Binder design against a bacterial LuxR family regulator

This site poses a problem of mixed chemistry: nonpolar side chains lie beside charged residues and exposed backbone groups, and covering the former can cost the latter their hydrogen bonds to water. The target is a bacterial two-component LuxR family transcriptional regulator, possibly a single domain of it, and the binder is a helical miniprotein of 71 residues. All structures and binding effects described here are predicted rather than measured.

Target sequence: MRVIKSDTKGSLMKLSPKEHNVLTLIACGFTDKEVALKLNISIRTVQSHIASILLKLKARNRVNAVVVYMHLNPKWKIAERYVVV

Starting binder: SLDSEEVRRLQVKALKIAYHIVTNPSASESDREEFLRLLSEFRRKAKSPRDRRFAREMAEMFEEFLRKRNQ

Predicted structure:
């Protein structure tokens, strides 16, 4: 069994631009509220995006989703200090 | 705040090293030691429920990786 493989058999699809931005901020350590503020959307919408991300990546939690996405997208950059969206 | 930014930096650094370890069979013992040091510091400085959850998930992923390697 692969270390990063999800336990859930959901659809493996590319993330939308919004989902990509949400996951990037989650990976950088921001809370759902902070993500909502930075993207000018509601916390409810952030949580909906996260649920979709987990399903699409077959990830069982947020860390798993970040690692899977890093693997699928080697050019994805996660800054140690996020100062530009 | 400065404390929040430091915690975020620890998380990002720990995630990048964890990814390197999980995906590269040649990853060294020093890489694993660095991850554990960063995770420990992150846990000690983490103040929010979100940060504590993220730390737990990182630890779980690393423990699962170690179990698989021993097979």
């Amino acid at each position: 069994m692969r270390v990063i493989k999800s336990d859930t058999k959901g659809s493996l699809m590319k993330l939308s631009p919004k989902e990509h931005n949400v996951l990037t901020l989650i990976a950088c350590g921001f809370t759902d509220k902070e993500v909502a503020l930075k993207l000018n959307i509601s916390i409810r919408t952030v949580q909906s995006h996260i649920a979709s991300i987990l399903l699409k990546l077959k990830a069982r939690n947020r860390v798993n989703a970040v690692v899977v996405y890093m693997h699928l997208n080697p050019k994805w950059k996660i800054a140690e200090r996020y100062v530009v969206v | 705040s400065l404390d929040s930014e430091e915690v975020r930096r620890l998380q990002v650094k720990a995630l990048k090293i964890a990814y390197h370890i999980v995906t590269n069979p040649s990853a060294s013992e020093s890489d694993r030691e660095e991850f554990l040091r960063l995770l420990s510091e992150f846990r000690r400085k983490a103040k929010s429920p979100r940060d504590r959850r993220f730390a737990r998930e990182m630890a779980e992923m690393f423990e699962e990786f170690l179990r698989k390697r021993n097979q």

Each variant is made from the running best, initially the starting binder, and compared with it. Target residues are always labelled as such; all others belong to the binder.

1. Q: True or false: R9A+Y19H, both in helix 1, changes predicted binding very little. A: False; predicted binding deteriorates sharply. A9 loses the arginine's contact with target E80. Y19 lies against target M70 and H71, whereas H19 keeps target M70 and hydrogen-bonds to the backbone of target P74 and W76. The binder shifts, and although R8 gains a salt bridge to target E34, it leaves target C28 and G29, while Q11 loses its hydrogen bond to target I26. The starting binder stays.

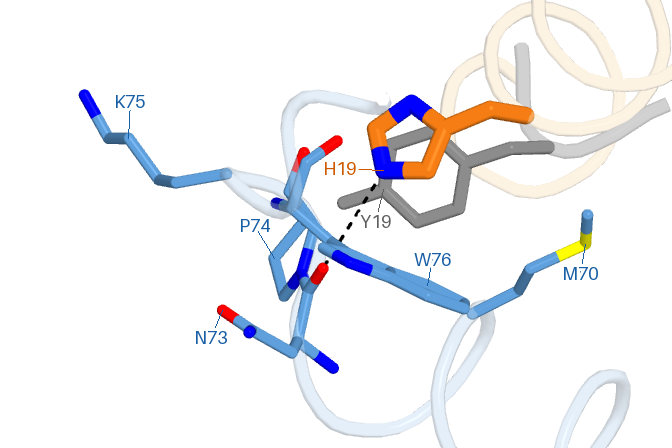
Y19H near target M70, P74 and W76, with the old binder laid onto the new pose, the old side chain gray, the new one orange and target residues blue. The close-ups each come from a single predicted structure, whose polar contacts are dashed; the text goes by what most predictions agree on, which may be fewer bonds.

2. Q: How does predicted affinity respond to R8M+M61V? A: It falls steeply. In helix 1, R8 spans target C28, G29 and F30, but methionine reaches only the glycine. In helix 3, V61 keeps target V63 and trades target V67 for target N64. R50 and E57 each lose a hydrogen bond to the target backbone. Shorter reach at either changed position may be responsible, and neither change is kept.

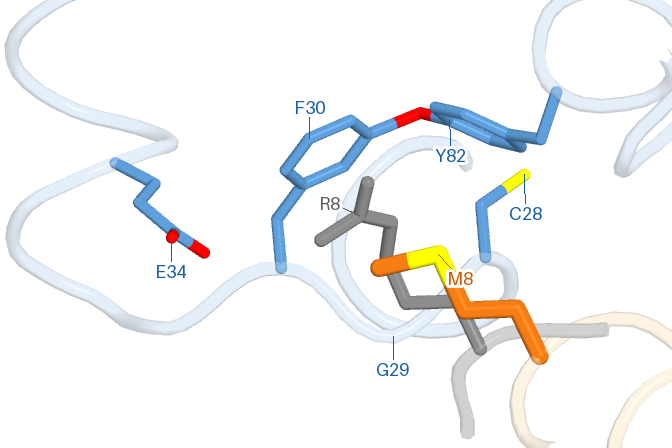
R8M beside target C28, G29 and F30.

3. Q: Would K16V+F54V likely compromise the binder's hold? A: Yes, the modelled hold weakens. K16 in helix 1 rests against target I78 and hydrogen-bonds to its backbone, while valine only grazes target M70. F54 in helix 3 covers target R62 and V63, while valine scarcely reaches the latter. L15 also loses target A27 and V66, suggesting looser packing along both helices. The variant is dropped.

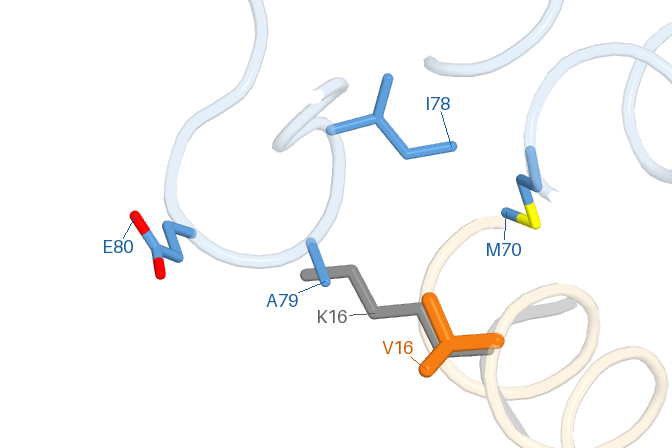
K16V with target M70, I78 and E80.

4. Q: Is there any binding benefit from R50L+R53Y in helix 3? A: None; the pair is a major predicted liability and is discarded. R50 contacts target G29 and T31 and hydrogen-bonds to the backbone of target I26, which a leucine side chain cannot do. Replacing R53 removes a positive charge near target R62, which might seem helpful. However, the variant cannot be placed reliably on the target, so there are no new contacts to explain the result.

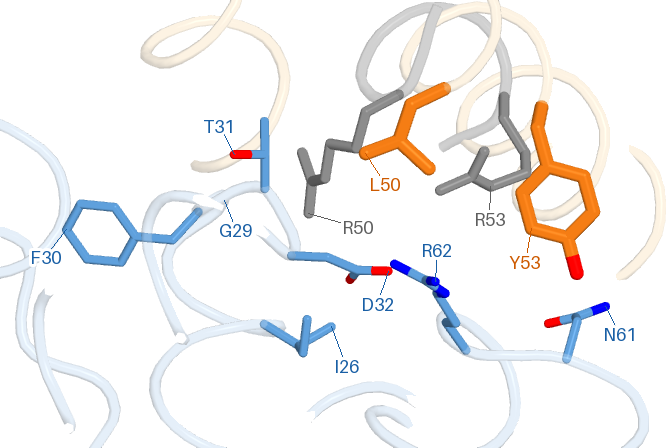
R50L+R53Y near target I26, T31 and R62.

5. Q: Good or bad for binding: R53H+M58I, both in helix 3? A: Very bad, by prediction. R53 sits near the like-charged target R62, and M58 rests on target V63. Histidine is mostly neutral, and isoleucine is branched and less adaptable than methionine. With no dependable model of the new complex, neither change can be singled out. The running best stands.

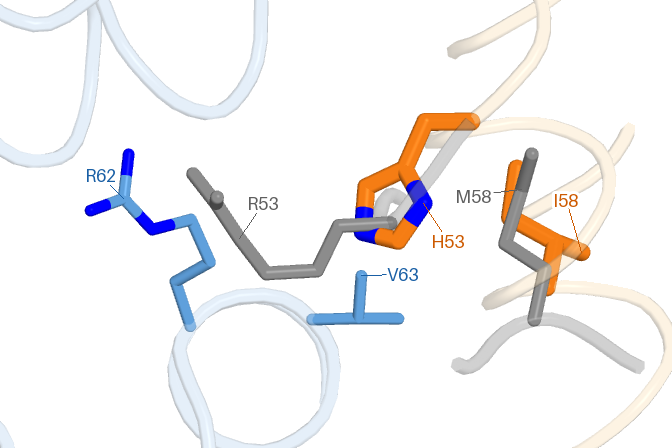
R53H+M58I beside target R62 and V63.

6. Q: Does K13M+R50Q weaken or strengthen the binder's grip? A: It strengthens the predicted grip, and this variant becomes the running best. In helix 3, Q50 gives up the arginine's contacts with target I26 and G29, keeps target T31, and hydrogen-bonds to both backbone and side chain of target D32. An amide can donate and accept hydrogen bonds, which plausibly suits this polar spot. Position 13 in helix 1 stays marginal, brushing target V83 instead of target E80, though its contribution cannot be separated.

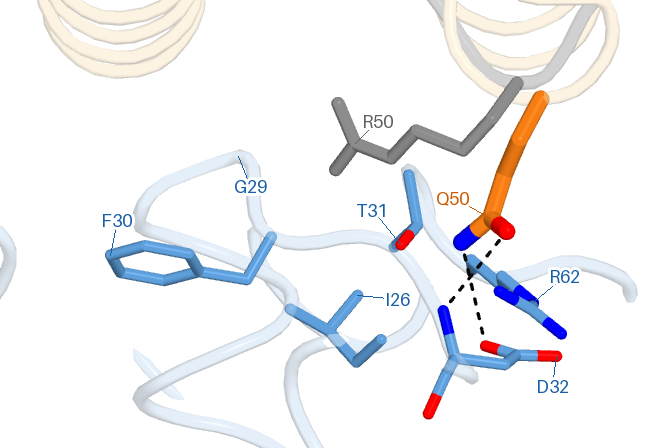
R50Q with target I26, T31 and D32.

7. Q: True or false: compared with the running best, R8Q+V22S in helix 1 changes binding very little. A: False; computed binding deteriorates greatly, and no trustworthy pose emerges. In the running best, R8 lies across target C28, G29 and F30, while V22 only skims target V67. Shortening the arginine therefore seems the likelier cause, consistent with variant 2, but it is not tested alone. Both changes are dropped.

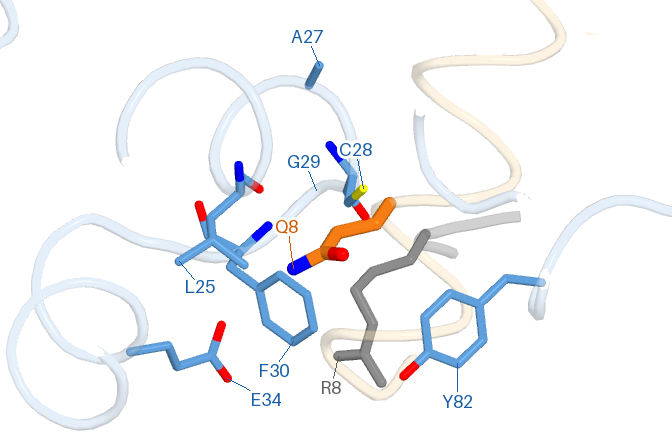
R8Q near target C28, G29 and F30, with the variant laid onto the earlier design's pose.

8. Q: What happens to predicted affinity with V12R+F54T? A: It falls a long way. V12 in helix 1 nestles among target C28, I78, A79 and V83. Arginine retains only target C28, adding a hydrogen bond to its backbone. In helix 3, T54 loses target R62 and hardly meets target V63. Q11 also loses its bond to target A27. Both changes put polar groups at largely nonpolar contacts, a probable mismatch, and neither is retained.

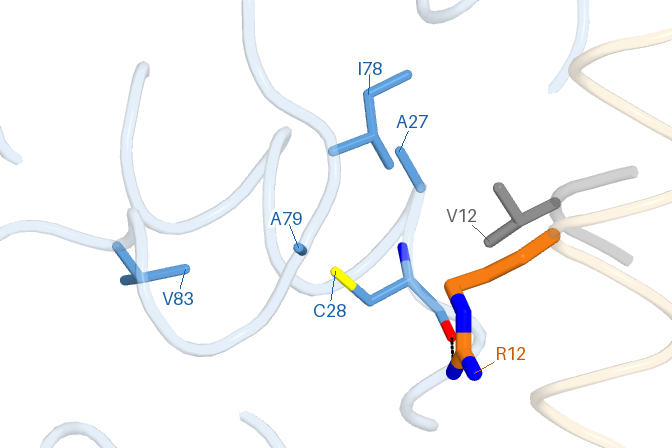
V12R among target C28, I78, A79 and V83.

9. Q: Would V12F+M61Y likely compromise the hold on the target? A: Yes, it is predicted to do so severely. Aromatic rings replace the valine in helix 1 that fits by target C28 and I78, and the methionine in helix 3 that covers target V63 and V67. Crowding is a reasonable guess, but the modelled arrangement is too uncertain to show it. The running best is unchanged.

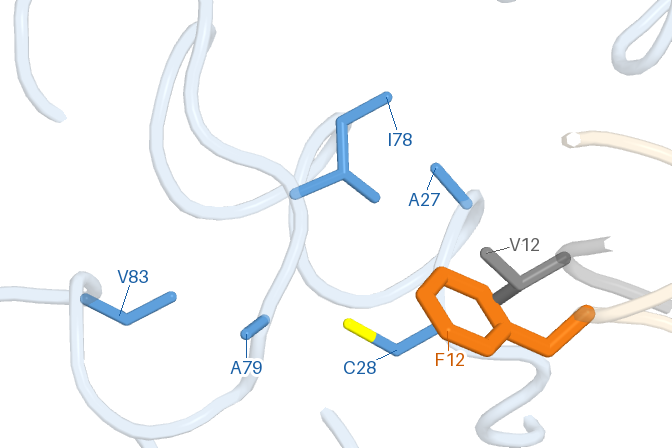
V12F with target C28, I78, A79 and V83.

10. Q: Any binding benefit from K16E+S48T? A: Yes, a predicted benefit, and both changes carry forward. In the loop before helix 3, S48 only brushes target T31, whereas threonine settles against it, perhaps through its extra methyl group. In helix 1, K16 by now has just a faint contact with target I78, and E16 has an equally faint one with target M70. These contacts do not reveal what the charge reversal contributes.

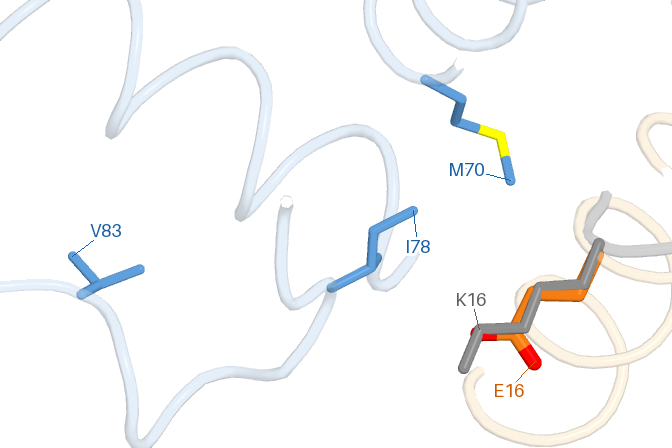
K16E near target M70, I78 and V83.

11. Q: Good or bad for binding: S4E+Y19H, both in helix 1? A: Bad, according to the prediction. Position 4 has no lasting target contact before or after. H19 keeps target M70 and H71 and adds target V67, but lacks the tyrosine's hydrogen bond to target H71. L15, T23 and F54 gain contacts, while T48 loses target T31. This mixed exchange does not clearly explain the decline. The variant is set aside.

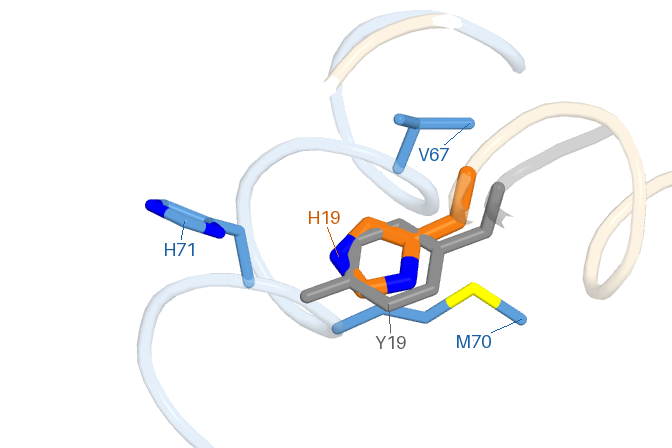
Y19H beside target V67, M70 and H71.

12. Q: Does V22L+F54M weaken or strengthen the grip? A: Neither; the predicted grip is essentially unchanged. L22 in helix 1 skims target V67 just as valine does. M54 in helix 3 preserves the phenylalanine's contacts with target R62 and V63, suggesting that a flexible nonpolar chain of sufficient length can stand in for the ring. With no gain, the running best stays.

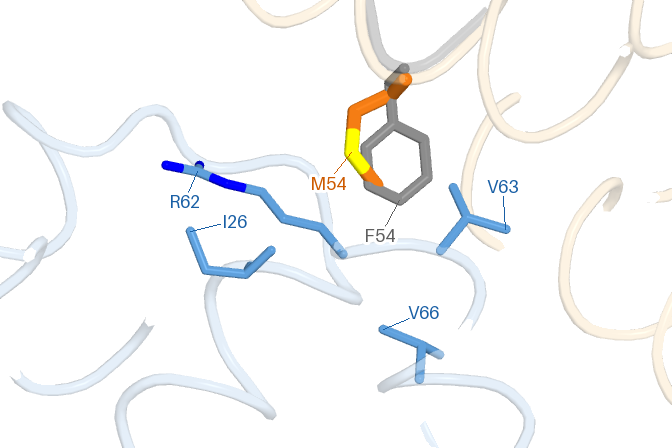
F54M with target I26, R62 and V63.

13. Q: True or false: L15R+F54W changes binding very little. A: False; expected binding deteriorates drastically, and the binder finds no convincing position. L15 in helix 1 normally sits against target A27 and V66, nonpolar residues that offer a charge no partner. In helix 3, tryptophan may be too bulky for the place F54 occupies by target R62 and V63. Either inference could hold, and both changes are rejected.

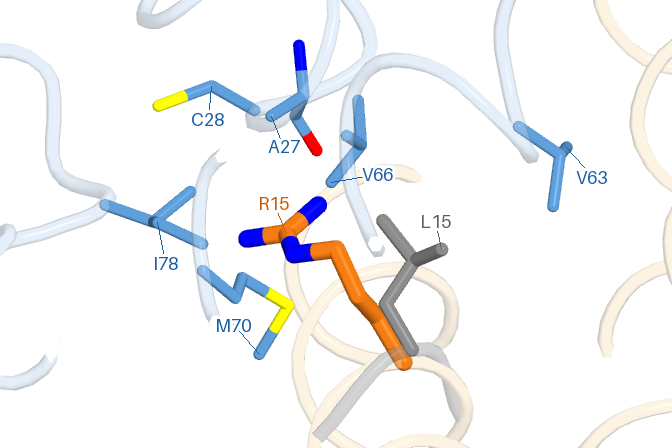
L15R near target A27, V63 and V66, with the variant laid onto the earlier design's pose.

14. Q: How does predicted affinity change with A18L+Y19H in helix 1? A: It rises, making this the running best. A18 makes no consistent target contact, while leucine just reaches target V63 and V67. H19 again gives up the tyrosine's hydrogen bond and lies against target V67, M70 and H71. L15 gains target V63, T23 gains target H71, and F54 gains target I26. Those gains also appear in variant 11, so they cannot alone explain the improvement. L18 may help fill the interface, although the absence of S4E also distinguishes the two variants.

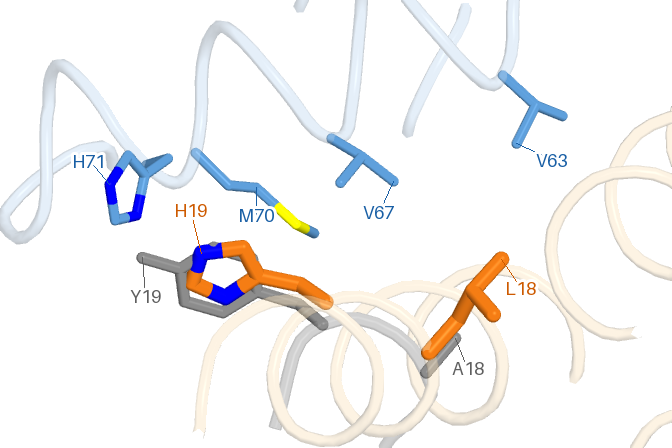
A18L+Y19H beside target V63, V67, M70 and H71.

15. Q: Would Q11Y+Q50Y likely compromise the binder's hold? A: Yes, the computed hold is far weaker. Q11 in helix 1 hydrogen-bonds to the backbone of target I26 and A27; tyrosine keeps only the first bond and lies along target A27, C28 and G29. In helix 3, Y50 keeps the glutamine's contacts and adds hydrogen bonds to target D32 and R62. However, L15 and M61 lose target V63, and E57 loses its bond to the backbone of target R62. The rings may win local contacts at the expense of overall fit. Neither is kept.

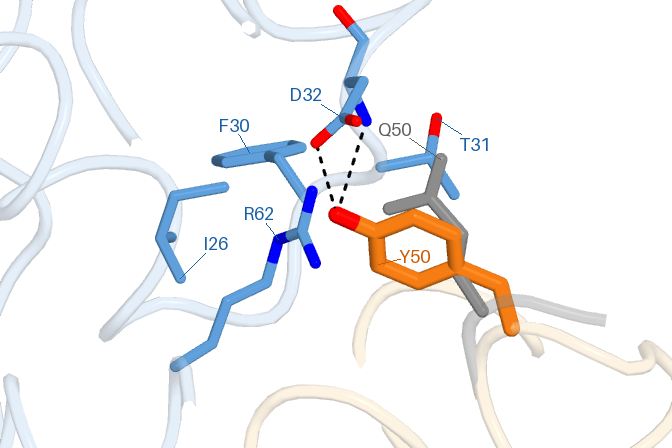
Q50Y with target T31, D32 and R62.

16. Q: Is there any binding benefit from V12E+M61Y? A: None; it is a predicted liability. In helix 1, E12 keeps target C28 but loses target I78, a poor partner for a carboxylate. In helix 3, Y61 keeps target N64 and V67 but loses target V63. L15, H19 and F54 also surrender contacts gained in variant 14, suggesting a looser nonpolar core. The running best holds.

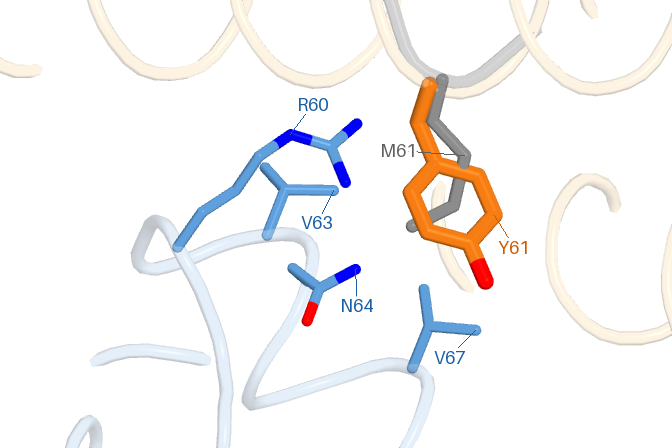
M61Y near target V63, N64 and V67.

The best design overall is variant 14, which carries K13M+K16E+A18L+Y19H+S48T+R50Q and is predicted to bind far better than the starting binder, with a confidently modelled interface.

Final binder: SLDSEEVRRLQVMALEILHHIVTNPSASESDREEFLRLLSEFRRKAKTPQDRRFAREMAEMFEEFLRKRNQ

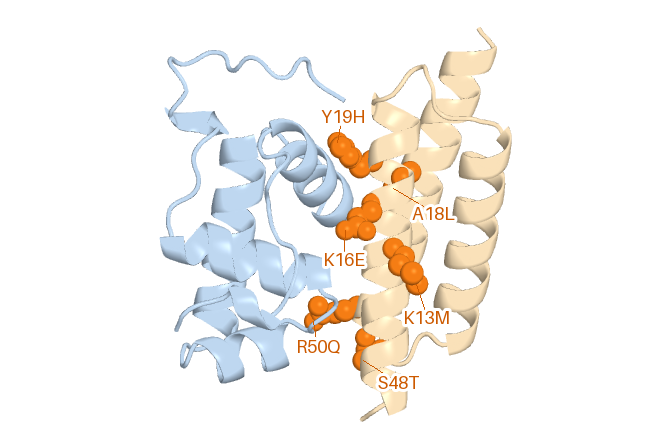
The whole final complex, with the target pale blue, the binder pale orange and side chains that differ from the start as orange spheres.

The predictions favor a closely fitted nonpolar core shared between helices 1 and 3. They prefer compact V12 against target C28 and I78, aliphatic L15 against target A27, V63 and V66, and flexible M58 and M61 over target V63. Position 54 appears to need a medium-to-large nonpolar side chain, either phenylalanine or methionine. Histidine at 19, facing target V67, M70 and H71, is favored only in the variant that also has L18.

Around that core, the predictions favor long R8 across target C28 to F30, and glutamines at 11 and 50 that hydrogen-bond to the target backbone. E57 bonds to the backbone of target R62 and V63, and E64 forms a salt bridge with target R60, though neither glutamate is varied. The predictions argue against charge at 12 or 15, shorter side chains at 8, valine or threonine at 54, valine at 61, and larger aromatic groups at 11, 12, 50, 54 or 61. Because all changes come in pairs, each preference remains an inference, but preserving the fit of both helices appears to matter more than adding contacts at one position.